Designing a Minibinder for an Anti-Sigma Factor Antagonist

An arginine stands beside a pair of leucines on our target, the anti-sigma factor antagonist from Nitrospirota, placing a positive charge at the edge of an oily patch. A 91-residue minibinder faces this surface with its second and fourth helices and its terminal loops.

Target sequence: MEQGTRHTLTVAVHENAGVTCVALQGSLSATTAEQGTQELKKIIDAGAKKVVVNLEGVDYISSGGIRVLMLAHKQLSNVHGEMKIAAARGMVKEALEASGFNLLNRVYGGSIQLCNTEEEAVAAFQG

Starting binder: SDYEEFDEPEDREFFESLDVKGLPKKIKRRLKIIVSFVFFFKKLLKKDKKIQKAIDKLLKKIKKDPKNFKKIKKDMKKLLKWMEKRVYKNQ

In silico complex, binder last:
Amino acid sequence: MEQGTRHTLTVAVHENAGVTCVALQGSLSATTAEQGTQELKKIIDAGAKKVVVNLEGVDYISSGGIRVLMLAHKQLSNVHGEMKIAAARGMVKEALEASGFNLLNRVYGGSIQLCNTEEEAVAAFQG
Amino acid sequence: SDYEEFDEPEDREFFESLDVKGLPKKIKRRLKIIVSFVFFFKKLLKKDKKIQKAIDKLLKKIKKDPKNFKKIKKDMKKLLKWMEKRVYKNQ
Repeated sequence: MEQGTRHTLTVAVHENAGVTCVALQGSLSATTAEQGTQELKKIIDAGAKKVVVNLEGVDYISSGGIRVLMLAHKQLSNVHGEMKIAAARGMVKEALEASGFNLLNRVYGGSIQLCNTEEEAVAAFQG
Repeated sequence: SDYEEFDEPEDREFFESLDVKGLPKKIKRRLKIIVSFVFFFKKLLKKDKKIQKAIDKLLKKIKKDPKNFKKIKKDMKKLLKWMEKRVYKNQ
């Protein structure tokens, strides 16, 4: 019987076929945005260029949380890397779809894609 | 309480000015997300005067009828499509 983790964000990293997969758990909101920004920045500073952000474990995202993702994408663009987002569900998937990713891609010249699964996102880097 | 924070003072002030009494909690959260993104794009695309006018028009529509989430969602989708086409043309 664990308490809810509404104010927490957990970040785990693994490699999958040359792609850096970042698994987020909890909430990506104004409360956790600074942590999320710093953790993604650290991963990209360490040299990651093909990045998948896996949101399967994320139960809430705000505009601040989406801003975290867009800032990381901009950092990746500056080093000729790419970001894909995978496995968003429910309200989180709806929020991402409402964020206008096509417009964001135009503004940043980017390639952020929403994929249903991590495997799908990793495969998209291979093609 | 734990689910919603605004990133900018303007989007918080705008949302708090809306008459959303009686809206379901889920709809209020969805509306907060839309408002947050409208202000996000307002800041991101501040140099484009036509985009600023279109955004301000949407904000006025939301304020006039904040409980009609279906219409707000549709209007936001139209605005996003229009802005996307405009940004693409200007590149």

All structures and binding effects here come from computation, and none has been measured at the bench. Each candidate is built from the current lead, the best design so far, and compared with it.

Q: The binder's loop residue Glu5 hydrogen-bonds to the backbone of target Ala30, while its Arg29, in helix 2, rests on target Met91. What does Glu5→Asp + Arg29→Leu do?

A: Predicted affinity holds level, and the starting design stays. Asp5 keeps the bond and adds target Ser29 and Tyr60, while Leu29 touches target Tyr60 and Met91. Extra contacts need not bring a gain.

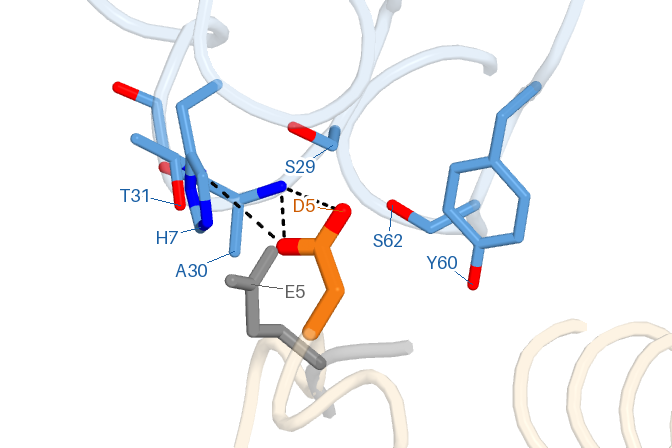
Glu5→Asp near target Ser29, Ala30 and Tyr60, with the old side chain gray, the new one orange and target residues blue. Throughout, dashed lines are the polar contacts of just the one model drawn; the description keeps to bonds found in a majority of the models.

Q: Binder Phe41, in helix 2, lies against target Ser99, Leu103 and Leu104, and binder Tyr88, in helix 4, against target Arg106. How does Phe41→Tyr + Tyr88→Lys fare?

A: Predicted affinity rises, and both swaps enter the current lead. Tyr41 still covers the leucines and now hydrogen-bonds to the backbone of target Ser99 and Gly100. Lys88 brings a like charge close to Arg106, so the tyrosine's hydroxyl seems the likelier benefit, though the swaps are not separated here.

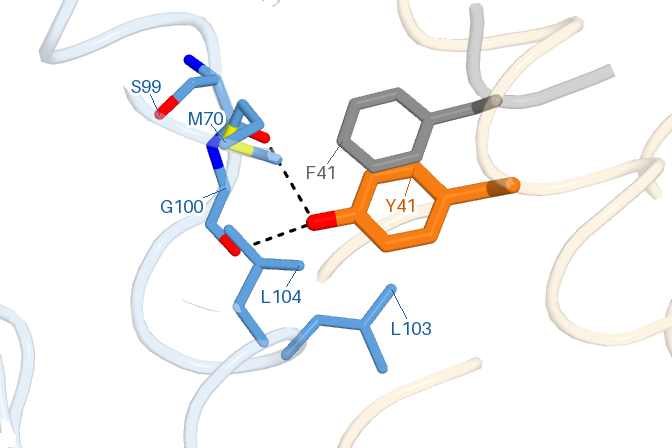
Phe41→Tyr among target Ser99, Gly100, Leu103 and Leu104.

Q: Binder Arg29 now touches target Tyr60 and Met91, and binder Phe40 meets target Arg67 and Leu104. What about Arg29→Leu + Phe40→Met?

A: The candidate roughly ties by the score and is set aside. Leu29 keeps Met91, Met40 lies against target Ser63, and nearby contacts shift. Both positions appear to allow some variety.

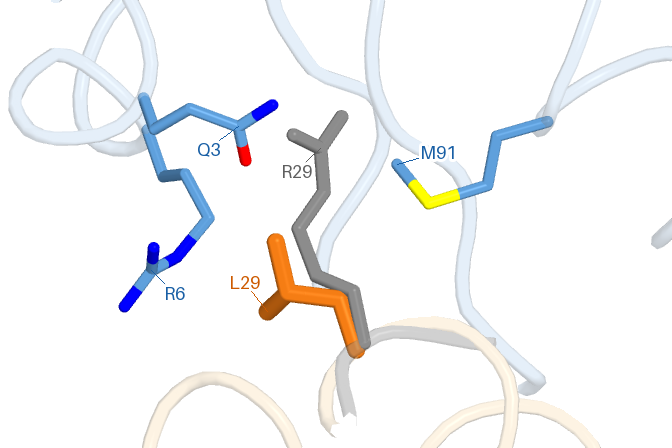
Arg29→Leu near target Met91, with the old binder overlaid on the new pose.

Q: Binder Asp7 grazes target Ser63 and Gly64, while binder Phe37, in helix 2, sits against target Ile66 and Ser99. What follows from Asp7→Ser + Phe37→Glu?

A: Predicted affinity falls sharply. The complex cannot be modelled reliably, leaving the new contacts unknown. One plausible cause is the cost of taking a charged glutamate out of water beside Ile66, but either swap could contribute.

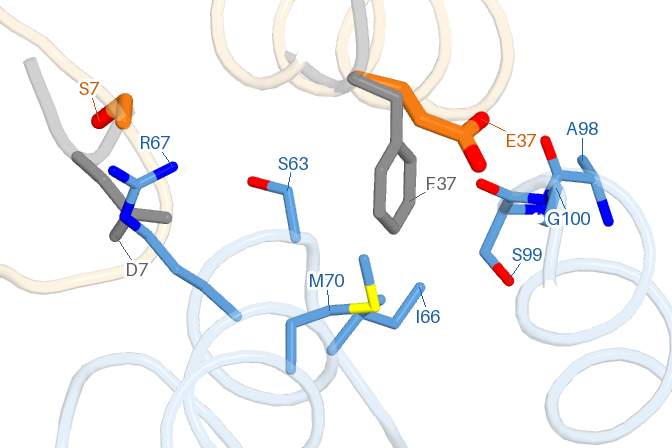
Asp7→Ser + Phe37→Glu, overlaid on the earlier pose near target Ser63, Ile66 and Ser99.

Q: In helix 4, binder Met83 leans on target Leu103. Does Met83→Val make a difference?

A: It is inferior by the score. Val83 still reaches Leu103, but binder Leu80 loses contact with target Gly100. A short, branched valine probably supports the surrounding packing less well than a long, flexible methionine.

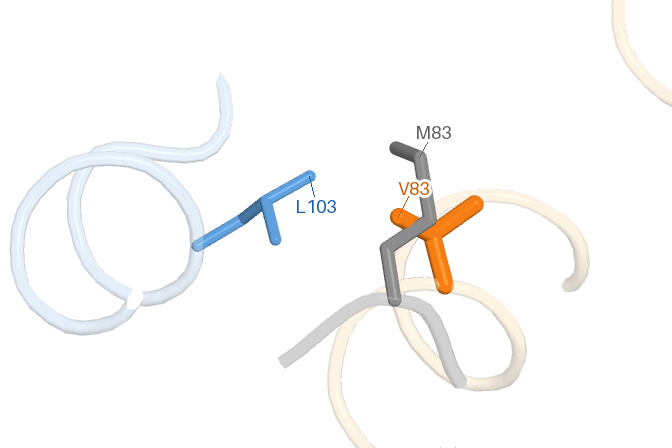
Met83→Val beside target Leu103.

Q: Binder Tyr41 bonds to the target backbone beside the leucine pair, and binder Leu44, one helical turn along, nestles against target Val107 and Tyr108. Where does Tyr41→Met + Leu44→Ala take us?

A: To a far inferior candidate by the score, with no dependable placement on the target. Methionine lacks the hydroxyl and alanine lacks leucine's reach, so both polar and oily contacts may suffer.

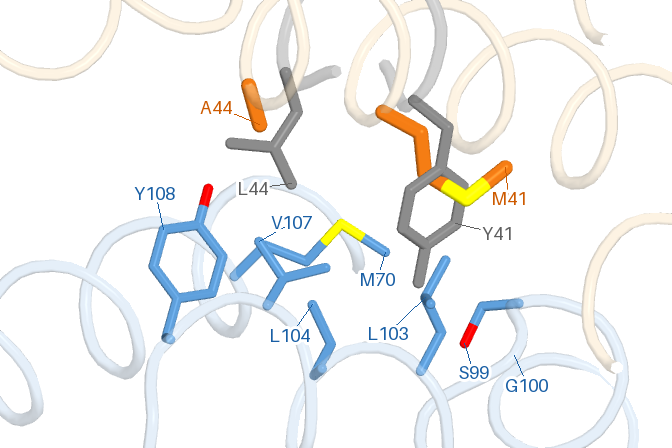
Tyr41→Met + Leu44→Ala with target Ser99, Gly100, Val107 and Tyr108.

Q: In the current lead, Glu5 has no lasting partner, and Glu84, in helix 4, touches target Asn102 and Leu103. What comes of Glu5→Leu + Glu84→Trp?

A: Predicted affinity falls. Leu5 finds target Tyr60 and Trp84 adds target Arg106, so the contacts alone do not explain the loss. Removing a negative charge near that arginine may be responsible.

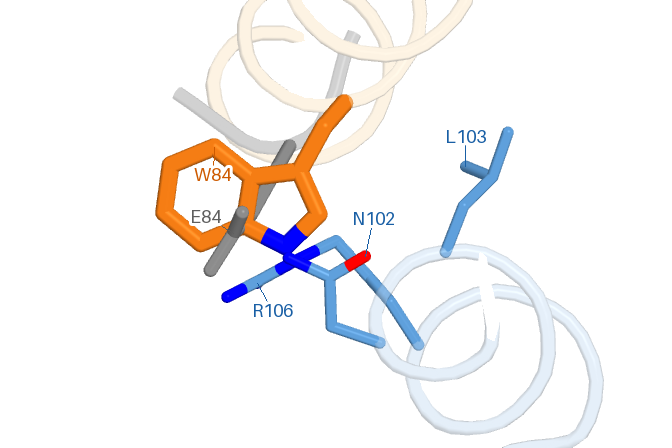
Glu84→Trp beside target Asn102, Leu103 and Arg106.

Q: In helix 2, binder Arg30 forms a salt bridge with target Glu94, and binder Ile33 touches target Ala95. How does Arg30→Leu + Ile33→Leu compare?

A: It comes out about even, and the current lead stands. Leu30 lies against target Met91 and Glu94, and Leu33 against target Ser62. The salt bridge seems dispensable, or else the new packing makes up for it.

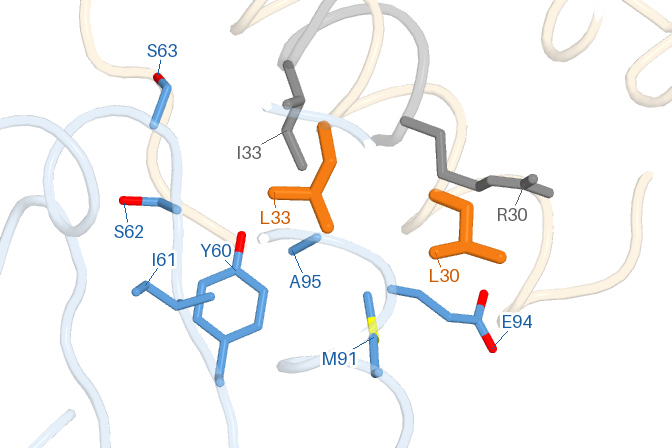
Arg30→Leu + Ile33→Leu with target Ser62, Met91, Glu94 and Ala95.

Q: The binder's Asp7 and Ser36 both brush target Ser63. What happens with Asp7→Gln + Ser36→Thr?

A: Predicted affinity hardly moves, and neither swap is kept. Thr36 settles against Ser63, while Gln7 finds no regular partner. An added methyl group at position 36 probably buries too little surface to matter.

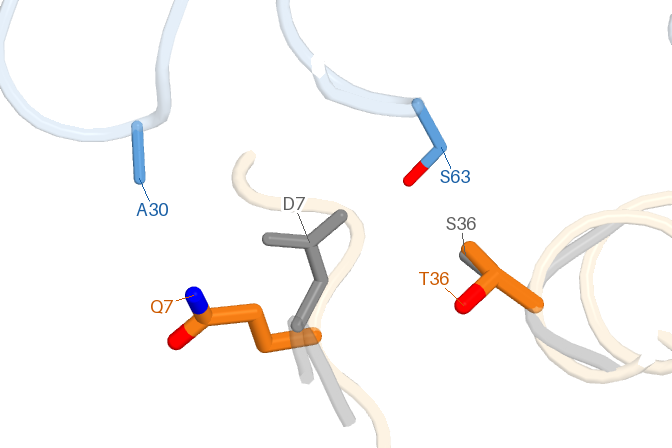
Asp7→Gln + Ser36→Thr near target Ala30 and Ser63, with the old binder overlaid on the new pose.

Q: Binder Glu4 skims target Tyr60, and binder Phe37 contacts target Ile66 and Ser99. What would you expect of Glu4→Tyr + Phe37→Ser?

A: It is about level by the score and is not adopted. Tyr4 makes only glancing contacts, while Ser37 hydrogen-bonds to the backbone of target Ala98. The ring at 37 thus looks replaceable, suggesting that the earlier glutamate candidate suffers from something beyond its removal, perhaps the charge.

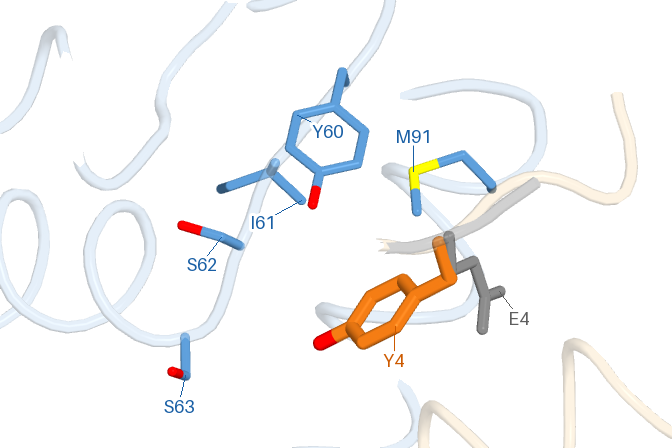
Glu4→Tyr near target Tyr60 through Ser63, with the old binder overlaid on the new pose.

Q: Binder Arg29 rests on target Tyr60 and Met91, and binder Tyr41 bonds to target Ser99 and Gly100. What is the effect of Arg29→Ile + Tyr41→Phe?

A: The candidate is inferior by the score. Ile29 keeps both partners, and Phe41 keeps the leucines but loses the backbone bonds. Since position 29 tolerates leucine in earlier candidates, the missing hydroxyl is the likely cause.

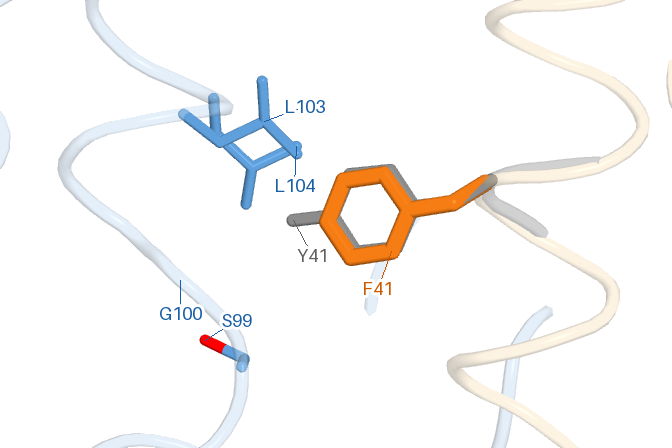
Tyr41→Phe near target Ser99, Gly100 and Leu103, with the old binder overlaid on the new pose.

Q: Binder Glu84 lies against target Asn102 and Leu103. What if Glu84→Asp shortens it by one carbon?

A: Predicted affinity rises, and Asp84 joins the current lead. It keeps both neighbors and engages target Arg106 through a salt bridge and a backbone hydrogen bond, while binder Gln91 also settles against that arginine. The shorter side chain apparently places the same charge better.

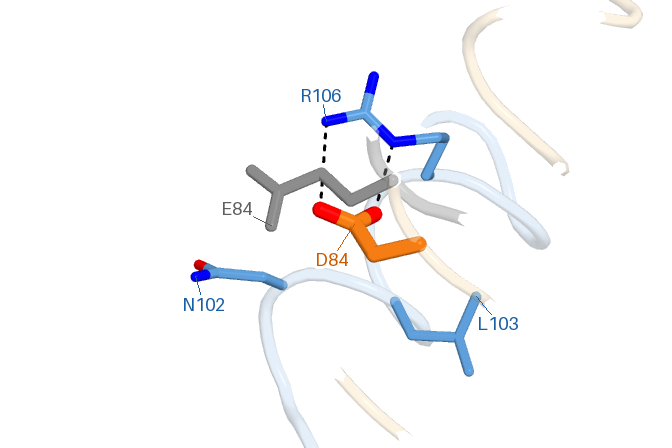
Glu84→Asp beside target Asn102, Leu103 and Arg106.

Q: Binder Glu5 now bonds through its backbone to target Tyr60, and binder Asp7 hydrogen-bonds to target Ser62, Ser63 and Gly64. How does Glu5→Gln + Asp7→Leu turn out?

A: Essentially unchanged by the score, so the current lead remains. Gln5 bonds to target His7 instead, and Leu7 has no consistent contact. This loop changes partners from model to model, which suggests that its bonds are worth little.

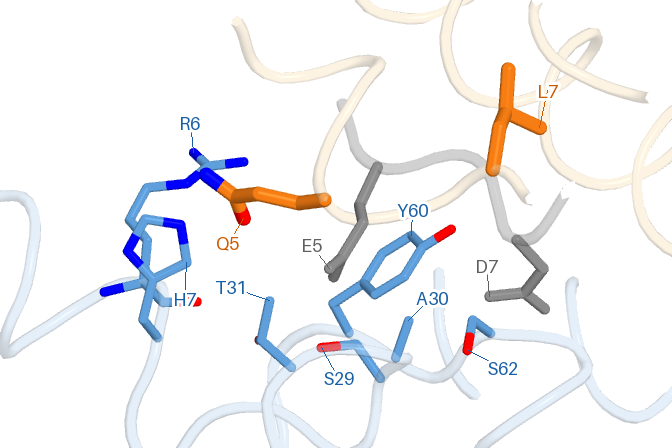
Glu5→Gln + Asp7→Leu with target His7, Tyr60 and Ser62.

Q: Binder Asp84 touches target Asn102 and Leu103 and pairs with target Arg106. What does Asp84→Trp do on its own?

A: Predicted affinity falls steeply. Trp84 retains Asn102 and Leu103 but lets go of Arg106, and binder Gln91 loses its bond to that arginine's backbone. Bulk seems a poor substitute for a well-placed charge.

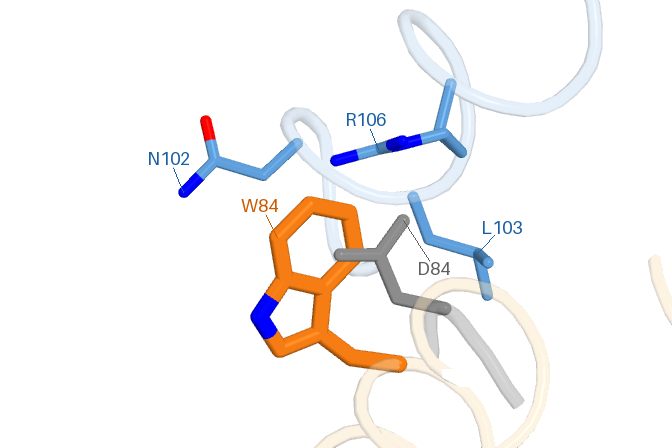
Asp84→Trp beside target Asn102, Leu103 and Arg106.

Q: Binder Leu44 sits against target Val107 and Tyr108. How does the design respond to Leu44→Gly?

A: It is far inferior by the score, and no trustworthy bound arrangement emerges. Glycine removes the oily side chain and also tends to loosen helices; either effect could account for the result.

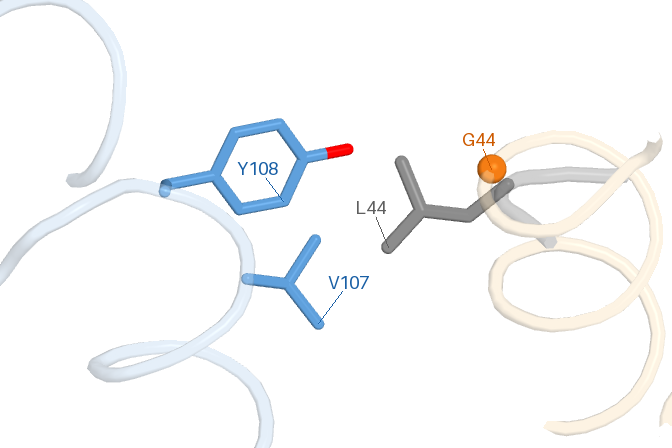
Leu44→Gly next to target Val107 and Tyr108.

Q: Binder Tyr41 covers target Leu103 and Leu104 while bonding to the neighboring backbone. What about another polar side chain, with Tyr41→Asn?

A: There is a large fall in predicted affinity. Asn41 scarcely reaches target Ser99 and the leucines, the backbone bonds vanish, and binder Asp84 slips off target Asn102 and Leu103. The site appears to need a ring for packing with a hydrogen-bonding group at its tip.

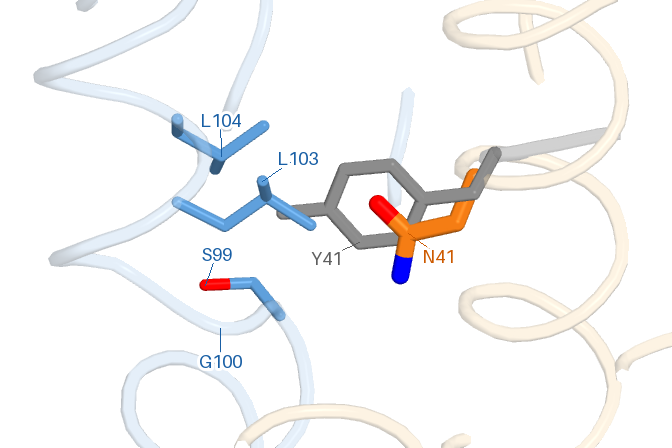
Tyr41→Asn among target Ser99, Gly100, Leu103 and Leu104.

Q: Binder Ile33 meets target Ala95, and binder Asp84 holds target Arg106. Where does Ile33→Val + Asp84→Leu rank?

A: It is inferior to the current lead by the score. Val33 keeps Ala95, whereas Leu84 touches only target Asn102 and Leu103. Loss of the arginine pairing is again the probable explanation.

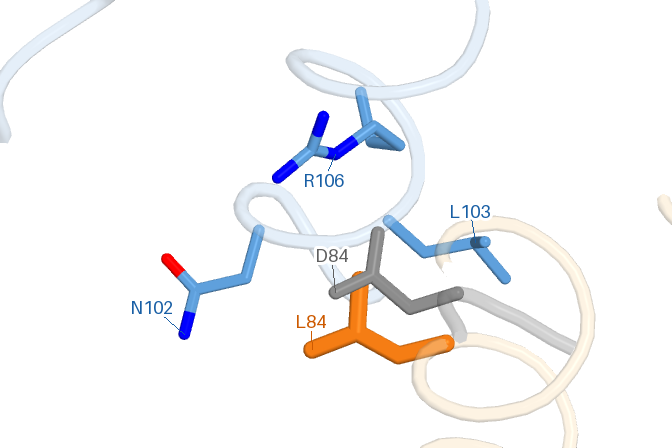
Asp84→Leu beside target Asn102, Leu103 and Arg106.

Q: Binder Glu5 contacts target Tyr60, and binder Met76, in helix 4, only just reaches target Ala98. What results from Glu5→Met + Met76→Tyr?

A: This candidate is superior by the score and becomes the current lead. Met5 has no settled partner, but Tyr76 hydrogen-bonds to the backbone of Ala98. That bond is the likelier source of the gain, although neither swap is tested alone.

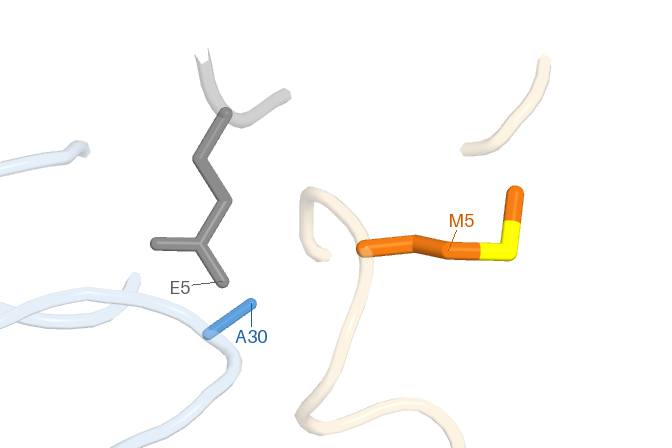
Glu5→Met near target Ala30, with the old binder overlaid on the new pose.

Q: Neither Tyr3 nor Met5 of the binder keeps a regular hold on the target. What does Tyr3→Gln + Met5→Ile change?

A: Predicted affinity stays much the same, and the swaps are left behind. Gln3 remains free, while Ile5 touches target Tyr60 and bonds to it through the binder backbone. Once more, contacts from this loop seem to add little.

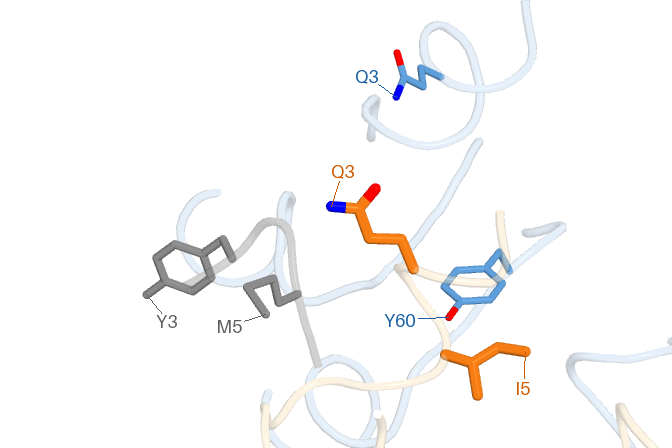
Tyr3→Gln + Met5→Ile near target Gln3 and Tyr60, with the old binder overlaid on the new pose.

The best design overall carries Glu5→Met + Phe41→Tyr + Met76→Tyr + Glu84→Asp + Tyr88→Lys. It is far superior to the start by the score, and its interface is predicted with confidence.

Final binder: SDYEMFDEPEDREFFESLDVKGLPKKIKRRLKIIVSFVFFYKKLLKKDKKIQKAIDKLLKKIKKDPKNFKKIKKDYKKLLKWMDKRVKKNQ

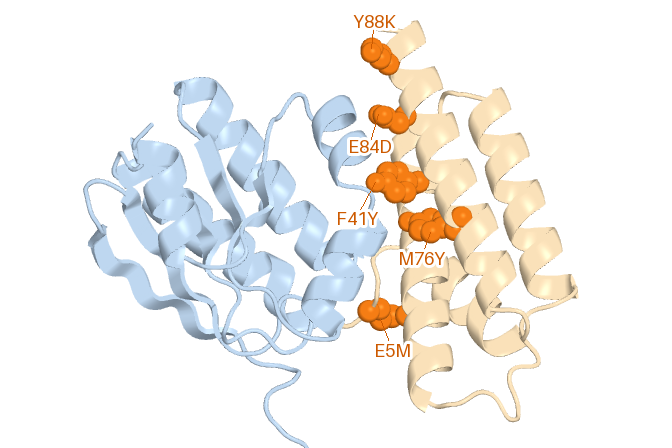
The final complex, with the target pale blue, the binder pale orange and side chains that differ from the start as orange spheres.

What, then, does this target want? The predictions favor a binder that grips the target stretch from Ala98 to Tyr108. On binder helix 2, they favor tyrosine at 41, covering the leucine pair while bonding to the backbone, and leucine at 44 against target Val107 and Tyr108. On helix 4, they favor methionine over valine at 83, a short acidic side chain at 84 facing target Arg106, and probably tyrosine at 76 to reach the backbone of target Ala98.

The binder's early loop and its positions 29, 30, 33, 36 and 40 appear more forgiving. The predictions disfavor removing the ring or hydroxyl at 41, shrinking 44, putting a large oily side chain at 84 and, less certainly, placing a negative charge at 37.